The starting design was an antibody Fv against the CBM20 domain of the Arabidopsis thaliana 4-alpha-glucanotransferase DPE2, and the model could not place it on the target with any certainty. All structures and changes in binding here were predicted, not measured.

Target: SDQDDSVVVQFKICCPDIGEGTSVYVLGTPEKLGNWKVENGLRLNYVDDSIWEADCLIPKADFPIKYRYCKVQKEDSIGFESGGNRELSLHSIGSKQEYIVMSDGLFRAMPWRG

Starting design: VH: QVQLQESGPGLVKPSETLSLTCTVSGFSILVSHLHWVRQAPGKGLEWLGVIRPSGRKTYNTPFTSRLTISVDTSKNQFSLKLSSVTAADTAVYYCARSLEGAIPHWGQGTLVTVSS VL: EIVLTQSPDFQSVTPKEKVTITCRASQSVYSEPHWYQQKPDQSPKLLIKHSYDLLSGIPSRFSGSGSGTDFTLTINSLEAEDAATYYCQQEYGYKLTFGQGTKLEIK

Predicted starting complex, target first:
Amino acid sequence: SDQDDSVVVQFKICCPDIGEGTSVYVLGTPEKLGNWKVENGLRLNYVDDSIWEADCLIPKADFPIKYRYCKVQKEDSIGFESGGNRELSLHSIGSKQEYIVMSDGLFRAMPWRG
Amino acid sequence: QVQLQESGPGLVKPSETLSLTCTVSGFSILVSHLHWVRQAPGKGLEWLGVIRPSGRKTYNTPFTSRLTISVDTSKNQFSLKLSSVTAADTAVYYCARSLEGAIPHWGQGTLVTVSS
Amino acid sequence: EIVLTQSPDFQSVTPKEKVTITCRASQSVYSEPHWYQQKPDQSPKLLIKHSYDLLSGIPSRFSGSGSGTDFTLTINSLEAEDAATYYCQQEYGYKLTFGQGTKLEIK
Repeated sequence: SDQDDSVVVQFKICCPDIGEGTSVYVLGTPEKLGNWKVENGLRLNYVDDSIWEADCLIPKADFPIKYRYCKVQKEDSIGFESGGNRELSLHSIGSKQEYIVMSDGLFRAMPWRG
Repeated sequence: QVQLQESGPGLVKPSETLSLTCTVSGFSILVSHLHWVRQAPGKGLEWLGVIRPSGRKTYNTPFTSRLTISVDTSKNQFSLKLSSVTAADTAVYYCARSLEGAIPHWGQGTLVTVSS
Repeated sequence: EIVLTQSPDFQSVTPKEKVTITCRASQSVYSEPHWYQQKPDQSPKLLIKHSYDLLSGIPSRFSGSGSGTDFTLTINSLEAEDAATYYCQQEYGYKLTFGQGTKLEIK
């Protein structure tokens, strides 16, 4: 097993109606996504039109990855997106690919589920 | 140890192309957001542009027709070309690396003078 | 395009006094501004990222605050070594914008 190789993954999400002082993160299984801890998570950049994205270098040995988008204010998580974890495996993207865009669509925004 | 170092001619004639190279070490150029920033004598900081790991470039609006940023991964270098220079392009030029939208890593800067 | 306007442009300050520098964005920002110190003939030095996060090795007399369009850098008890020019900076759509700078001098 060789973990010298890595893949650049762009995480891209549409997150409308986000409040002042709130930002979007990706949290997930690899260390580069914080092992689900917000203080170590991937902070996204706002681009335009409610689009948030960031590039992340993830060792191939960390795949498959599971992740979710999360709204955060001052390092405090205020809400994960609803639904199950998103996943990415190397089998779905080919063995030679060095750059992947995860256009994940809309933040699944139903934080109050009773 | 993260380092960035600018190199290139310190004097460029008007109407010619200003060309600078930044040599980097201590981090992977392949996964970095790499910037050029300049500062005219006695003036403030002016952002010129960025190249991202995808190879995509974003330039400050006034420079879109004159500016080219490129990367040579085999040499751990990225470069700036600014065409059709005038005296207004005289400045200290910095290469820089951003993390999360901030710039913790700067080169020491190199003065480029545009003069006959 | 987002414009950052700093105030004041220049301030002459007595040591040990509190200094406040403001940075106003032309519209609300989602990526809170960062603050830099630049001494003559030196590269800028990042002090604070995302308005509140003081970098390691930066004295605790420096702090940042603000939200929306109005942000401040505070130096709680000015030291002589703090004479420098200070810049705020934000990122929007991969474009960076700097404020015009605030020069601090010691009386």

Residues are numbered sequentially along each chain, not by an antibody scheme.

## Mutant 1: heavy-chain L30R

L30, in CDR-H1, had no reliable contacts to assign. With L30R, the binder was predicted to hold the target far more firmly, and this became the running best. R30 hydrogen-bonded to the backbone of target Q3, S6 and E98 and lay against target V8. Arginine's reach and hydrogen-bond donors, which leucine lacks, probably anchored the pose.

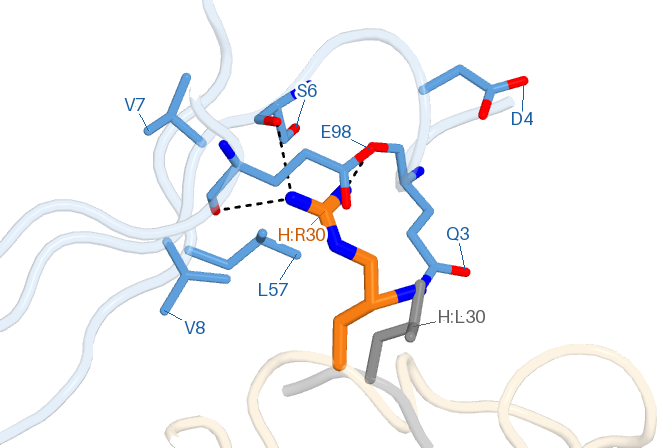
Heavy-chain L30R, old side chain gray and new orange, with target residues including Q3, S6, V8 and E98 in blue. These views use one predicted model apiece and draw its polar contacts as dashes; the text goes by what most predictions agree on, which may be fewer bonds.

## Mutant 2: light-chain Y52E

Y52, in CDR-L2, rested against target K74. Y52E — predicted call: slightly better, and carried forward. E52 still rested on that lysine, and the opposite charges may have helped even without a salt bridge.

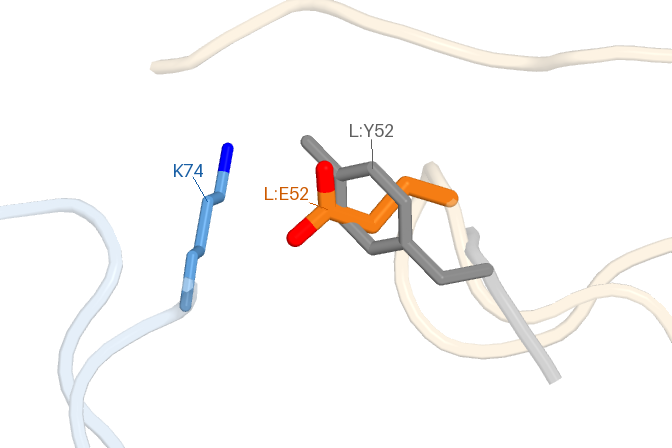
Light-chain Y52E with target K74.

## Mutant 3: heavy-chain H33R

H33, in CDR-H1, hydrogen-bonded to target D55. Introducing H33R gave a decline in predicted binding, and the mutant was dropped. R33 lay against target N45 instead. Light-chain E52 gained a salt bridge to target K74, but heavy-chain R30 lost target S6, V8 and E98, which may have cost more.

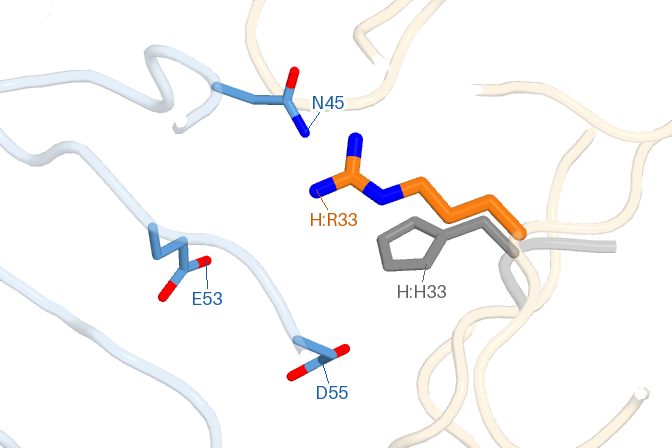
Heavy-chain H33R with target N45, E53 and D55.

## Mutant 4: heavy-chain R56L

R56, in CDR-H2, made no lasting contact with the target. R56L strongly disfavored modelled binding and was not kept. L56 made none either, so direct contacts did not explain the result. The effect may have been indirect: heavy-chain R30 again lost target S6, V8 and E98, although light-chain E52 bridged to target K74.

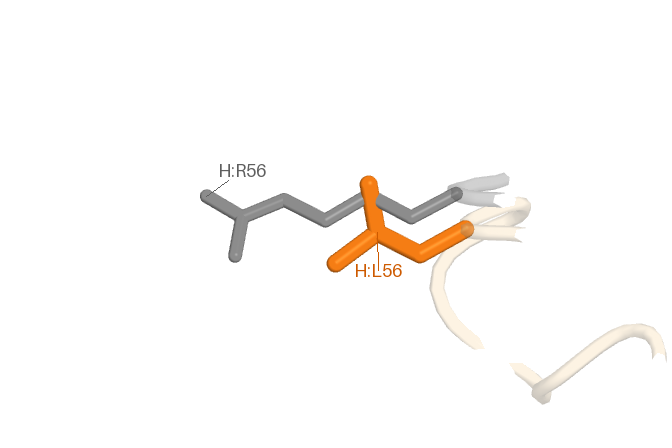
Heavy-chain R56L, with no target residue near enough to draw.

## Mutant 5: heavy-chain R30Y/light-chain S31Y

Heavy-chain R30 held target Q3, S6, V8 and E98, while light-chain S31, in CDR-L1, grazed target Y46. The pair was annotated as a far worse binder in prediction and set aside. No dependable pose remained. Loss of the arginine's backbone bonds was a likely cause, though neither mutation was tried alone.

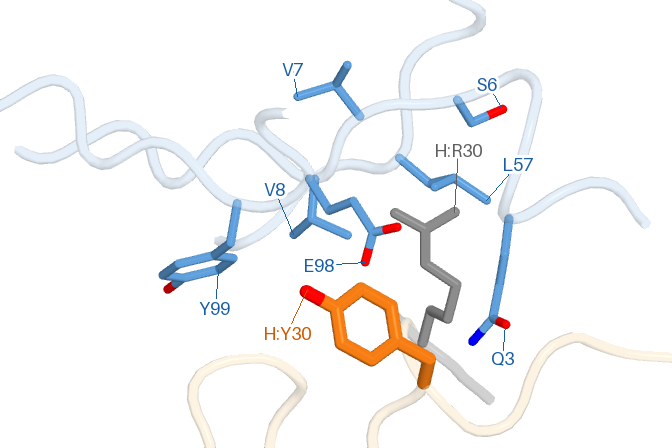
Heavy-chain R30Y with target residues including Q3, S6, V8 and E98.

## Mutant 6: light-chain Y30W

Y30, in CDR-L1, sat against target I18, Y46 and W52 and hydrogen-bonded to the I18 backbone. With Y30W, the binder was predicted to hold the target far less firmly, and the running best stood. The pose became uncertain, perhaps because the larger indole did not fit this hydrophobic patch.

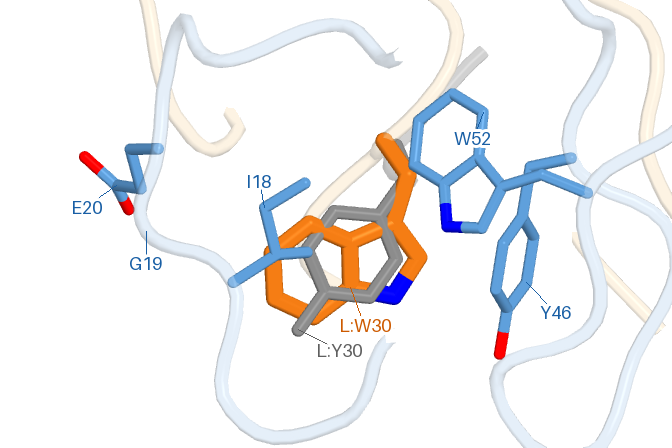
Light-chain Y30W with target residues including I18, Y46 and W52.

## Mutant 7: light-chain Y92L

Y92, in CDR-L3, packed against target Y46 and hydrogen-bonded to target D48. Y92L — predicted call: worse, and not kept. L92 retained the packing but not the bond. Neighboring light-chain G93 and Y94 gained contacts, while heavy-chain R30 lost target V8 and heavy-chain V31 lost target D55 and C56. The tyrosine may have helped seat both chains together.

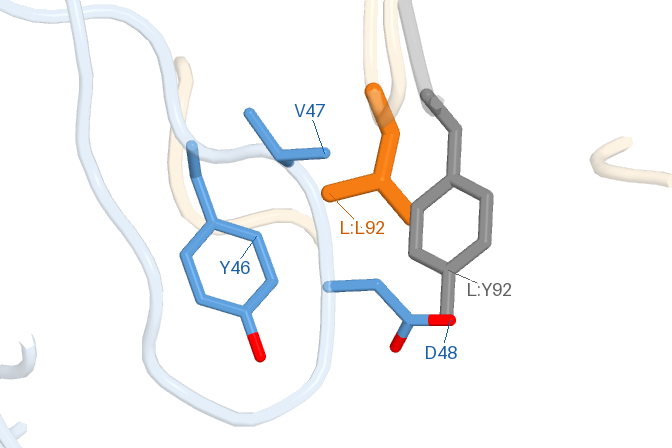
Light-chain Y92L with target Y46, V47 and D48.

## Mutant 8: heavy-chain G101H

G101, in CDR-H3, only brushed target N45. Introducing G101H lowered predicted binding, so glycine stayed. H101 hydrogen-bonded to target N45 and the target R43 backbone and packed against target N45 and A54. However, the pose moved, and heavy-chain R30 gave up target V8 and its backbone bonds to target S6 and E98, forming a salt bridge to E98 instead. The added bulk probably displaced the binder.

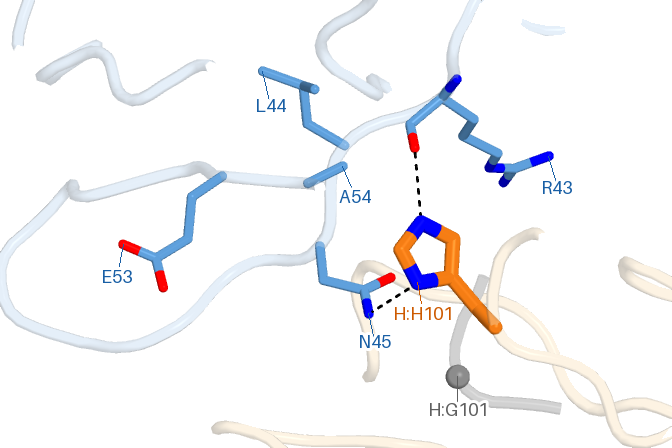
Heavy-chain G101H with target residues including R43, N45 and A54.

## Mutant 9: heavy-chain R30D

R30 bonded to the backbone of target Q3, S6 and E98 and covered target V8. The annotation for R30D read: expected to be a far worse binder. It was discarded, having no trustworthy pose. Short, negative aspartate cannot donate arginine's hydrogen bonds, which likely removed the anchor.

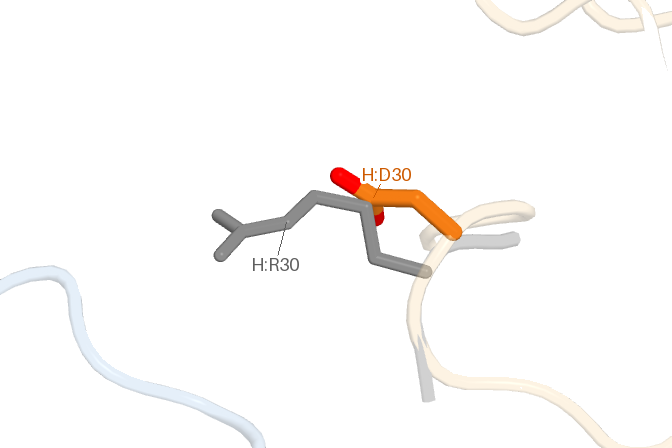
Heavy-chain R30D, the old binder overlaid on the new pose, with no target residue near enough to draw.

## Mutant 10: light-chain Y92K

Y92 met target Y46 by packing and target D48 by a hydrogen bond. With Y92K, the modelled binder probably held the target less firmly, and it was not kept. K92 preserved the packing and formed a salt bridge with D48. Despite gains elsewhere, heavy-chain R30 lost target V8 and its bond to the target E98 backbone, and heavy-chain V31 lost target D55. Charge pairing seemed not to make up for the ring.

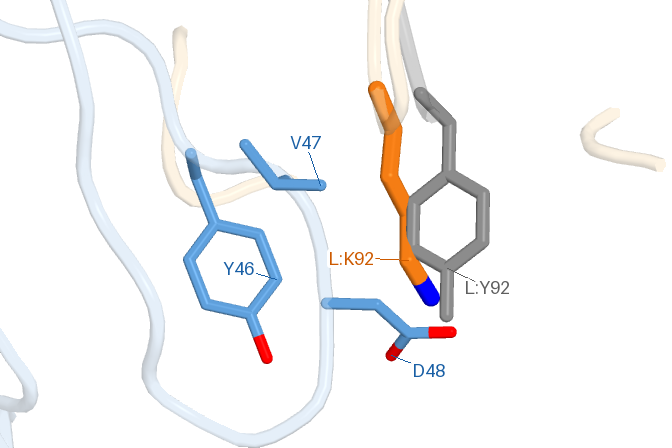
Light-chain Y92K with target Y46, V47 and D48.

## Mutant 11: heavy-chain H33W/light-chain Y92R

Heavy-chain H33 bonded to target D55, and light-chain Y92 engaged target Y46 and D48. Introducing both mutations brought a decline in computed binding, and neither was retained. W33 only packed against D55, while R92 kept Y46 and formed a salt bridge with D48. Other salt bridges appeared, but heavy-chain R30 and V31 lost packing on target V8, D55 and C56, possibly outweighing them.

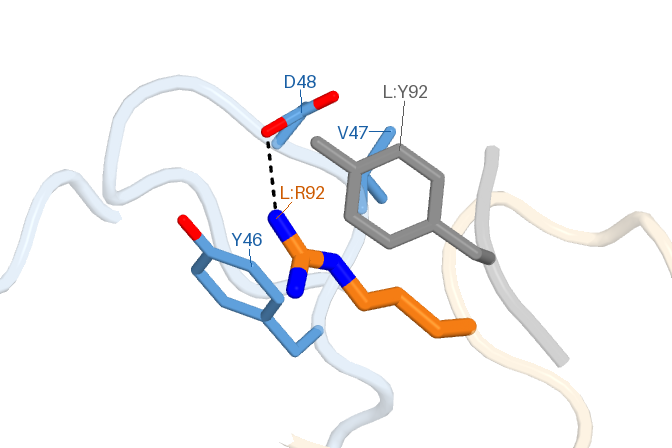
Light-chain Y92R with target Y46, V47 and D48.

## Mutant 12: heavy-chain E100Q/light-chain D53T

Heavy-chain E100, in CDR-H3, lay against target R43; light-chain D53, in CDR-L2, had no consistent partner. Together the mutations disfavored predicted binding and were dropped. Q100 added a bond to the R43 backbone and T53 stayed unengaged, while CDR-H1 lost contacts with target S6, V8 and D55. Removing negative charge near target R43 may have hurt, but the two effects could not be separated.

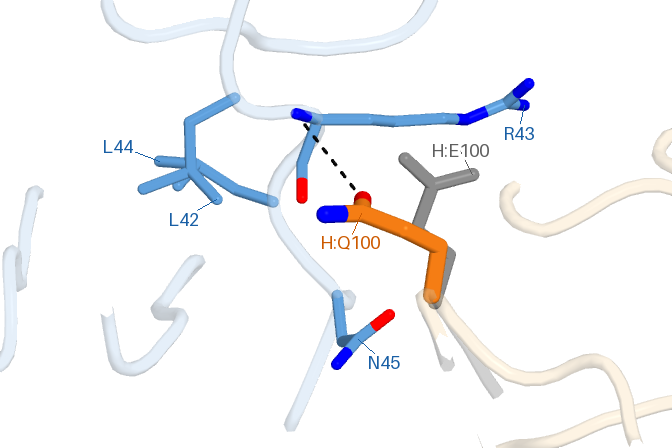
Heavy-chain E100Q with target L42, R43, L44 and N45.

## Mutant 13: heavy-chain P53K

P53, in CDR-H2, rested on target D55. P53K was annotated as a far worse binder in the model and rejected. The Fv could no longer be placed reliably. Proline's compact, rigid shape probably mattered more than offering a positive charge to that aspartate.

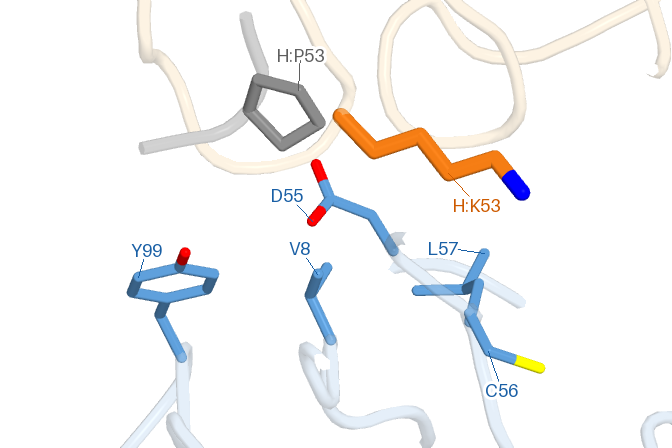
Heavy-chain P53K with target residues including D55, C56 and L57.

## Mutant 14: light-chain S28R/Y94V

S28, in CDR-L1, hydrogen-bonded to target E20; Y94, in CDR-L3, touched target V47 and bonded to target E53. With S28R/Y94V, the binder was predicted to hold the target about as firmly, and the running best was unchanged. R28 bonded to the target I18 backbone as light-chain Y30 lost its own bond there, and V94 fell out of steady contact. New bonds from light-chain S31 and E91 may have offset the losses.

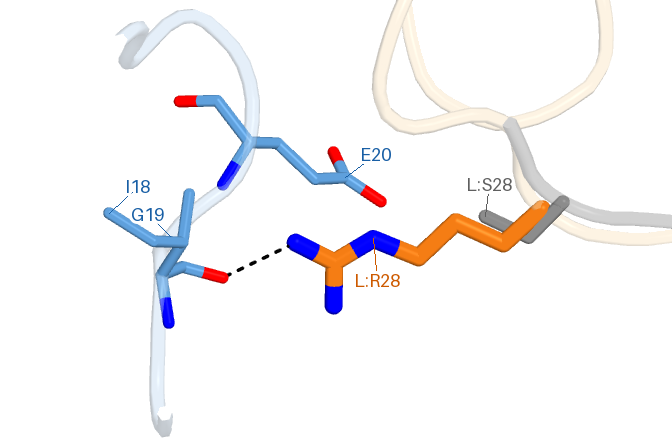
Light-chain S28R with target I18, G19 and E20.

## Mutant 15: heavy-chain H33R/light-chain Y30L

Heavy-chain H33 bonded to target D55, and light-chain Y30 sat on target I18, Y46 and W52. H33R/Y30L — predicted call: better, and the new running best. R33 formed a salt bridge with target E53, and L30 packed against I18 and Y46. Heavy-chain G101 gained a backbone bond to target N45 and light-chain E52 a salt bridge to target K74, though light-chain G66 and Y92 lost hydrogen bonds. Since H33R alone had fared worse, the smaller leucine may have allowed a seating that suited the arginine. Y30L was not tried alone.

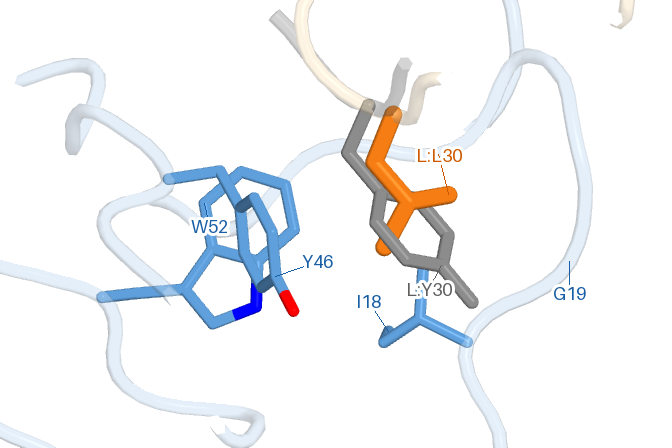
Light-chain Y30L with target I18, G19, Y46 and W52.

## Mutant 16: light-chain E52Y

E52 formed a salt bridge with target K74. Restoring tyrosine gave a large decline in predicted binding, so glutamate stayed. Y52 hydrogen-bonded to target R43, the pose moved, and heavy-chain R30 lost target Q3, S6 and V8. The glutamate seemed to matter more in this background than when first introduced.

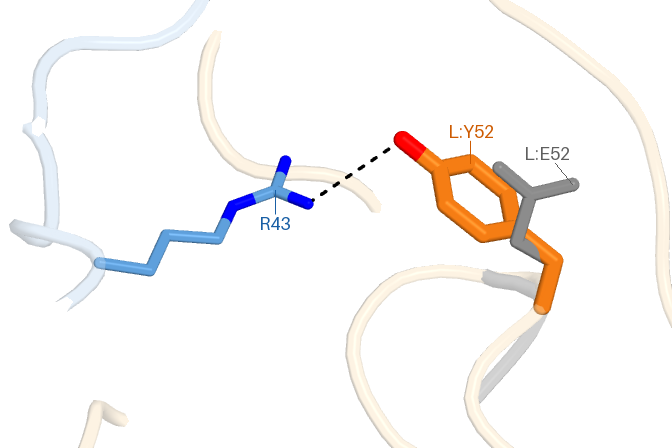
Light-chain E52Y with target R43, the old binder overlaid on the new pose.

## The resulting design

The best design was mutant 15, carrying heavy-chain L30R/H33R and light-chain Y30L/Y52E. It was predicted to bind far better than the start, with moderate confidence in the interface.

Final design: VH: QVQLQESGPGLVKPSETLSLTCTVSGFSIRVSRLHWVRQAPGKGLEWLGVIRPSGRKTYNTPFTSRLTISVDTSKNQFSLKLSSVTAADTAVYYCARSLEGAIPHWGQGTLVTVSS VL: EIVLTQSPDFQSVTPKEKVTITCRASQSVLSEPHWYQQKPDQSPKLLIKHSEDLLSGIPSRFSGSGSGTDFTLTINSLEAEDAATYYCQQEYGYKLTFGQGTKLEIK

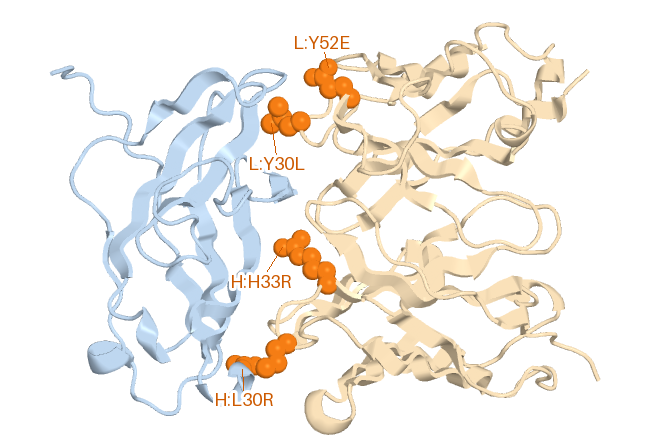
The final complex, target pale blue and binder pale orange, with side chains changed from the start as orange spheres.

Above all, the predictions favored arginine at heavy-chain 30, bonding to the backbone of target Q3, S6 and E98 and lying on target V8. They also favored glutamate at light-chain 52, joining light-chain E32 at target K74. Arginine at heavy-chain 33, facing target E53, helped when paired with leucine at light-chain 30 on target I18 and Y46. Tyrosine was preferred at light-chain 92, against target Y46 and D48, and compact heavy-chain V31 and P53 supplied packing around target D55.

The predictions disfavored added bulk at light-chain 30 or heavy-chain 101, lysine at heavy-chain 53, and leucine in place of heavy-chain R56, even though that residue made no steady contact. New salt bridges or hydrogen bonds did not pay when CDR-H1 lost part of its hold on the target.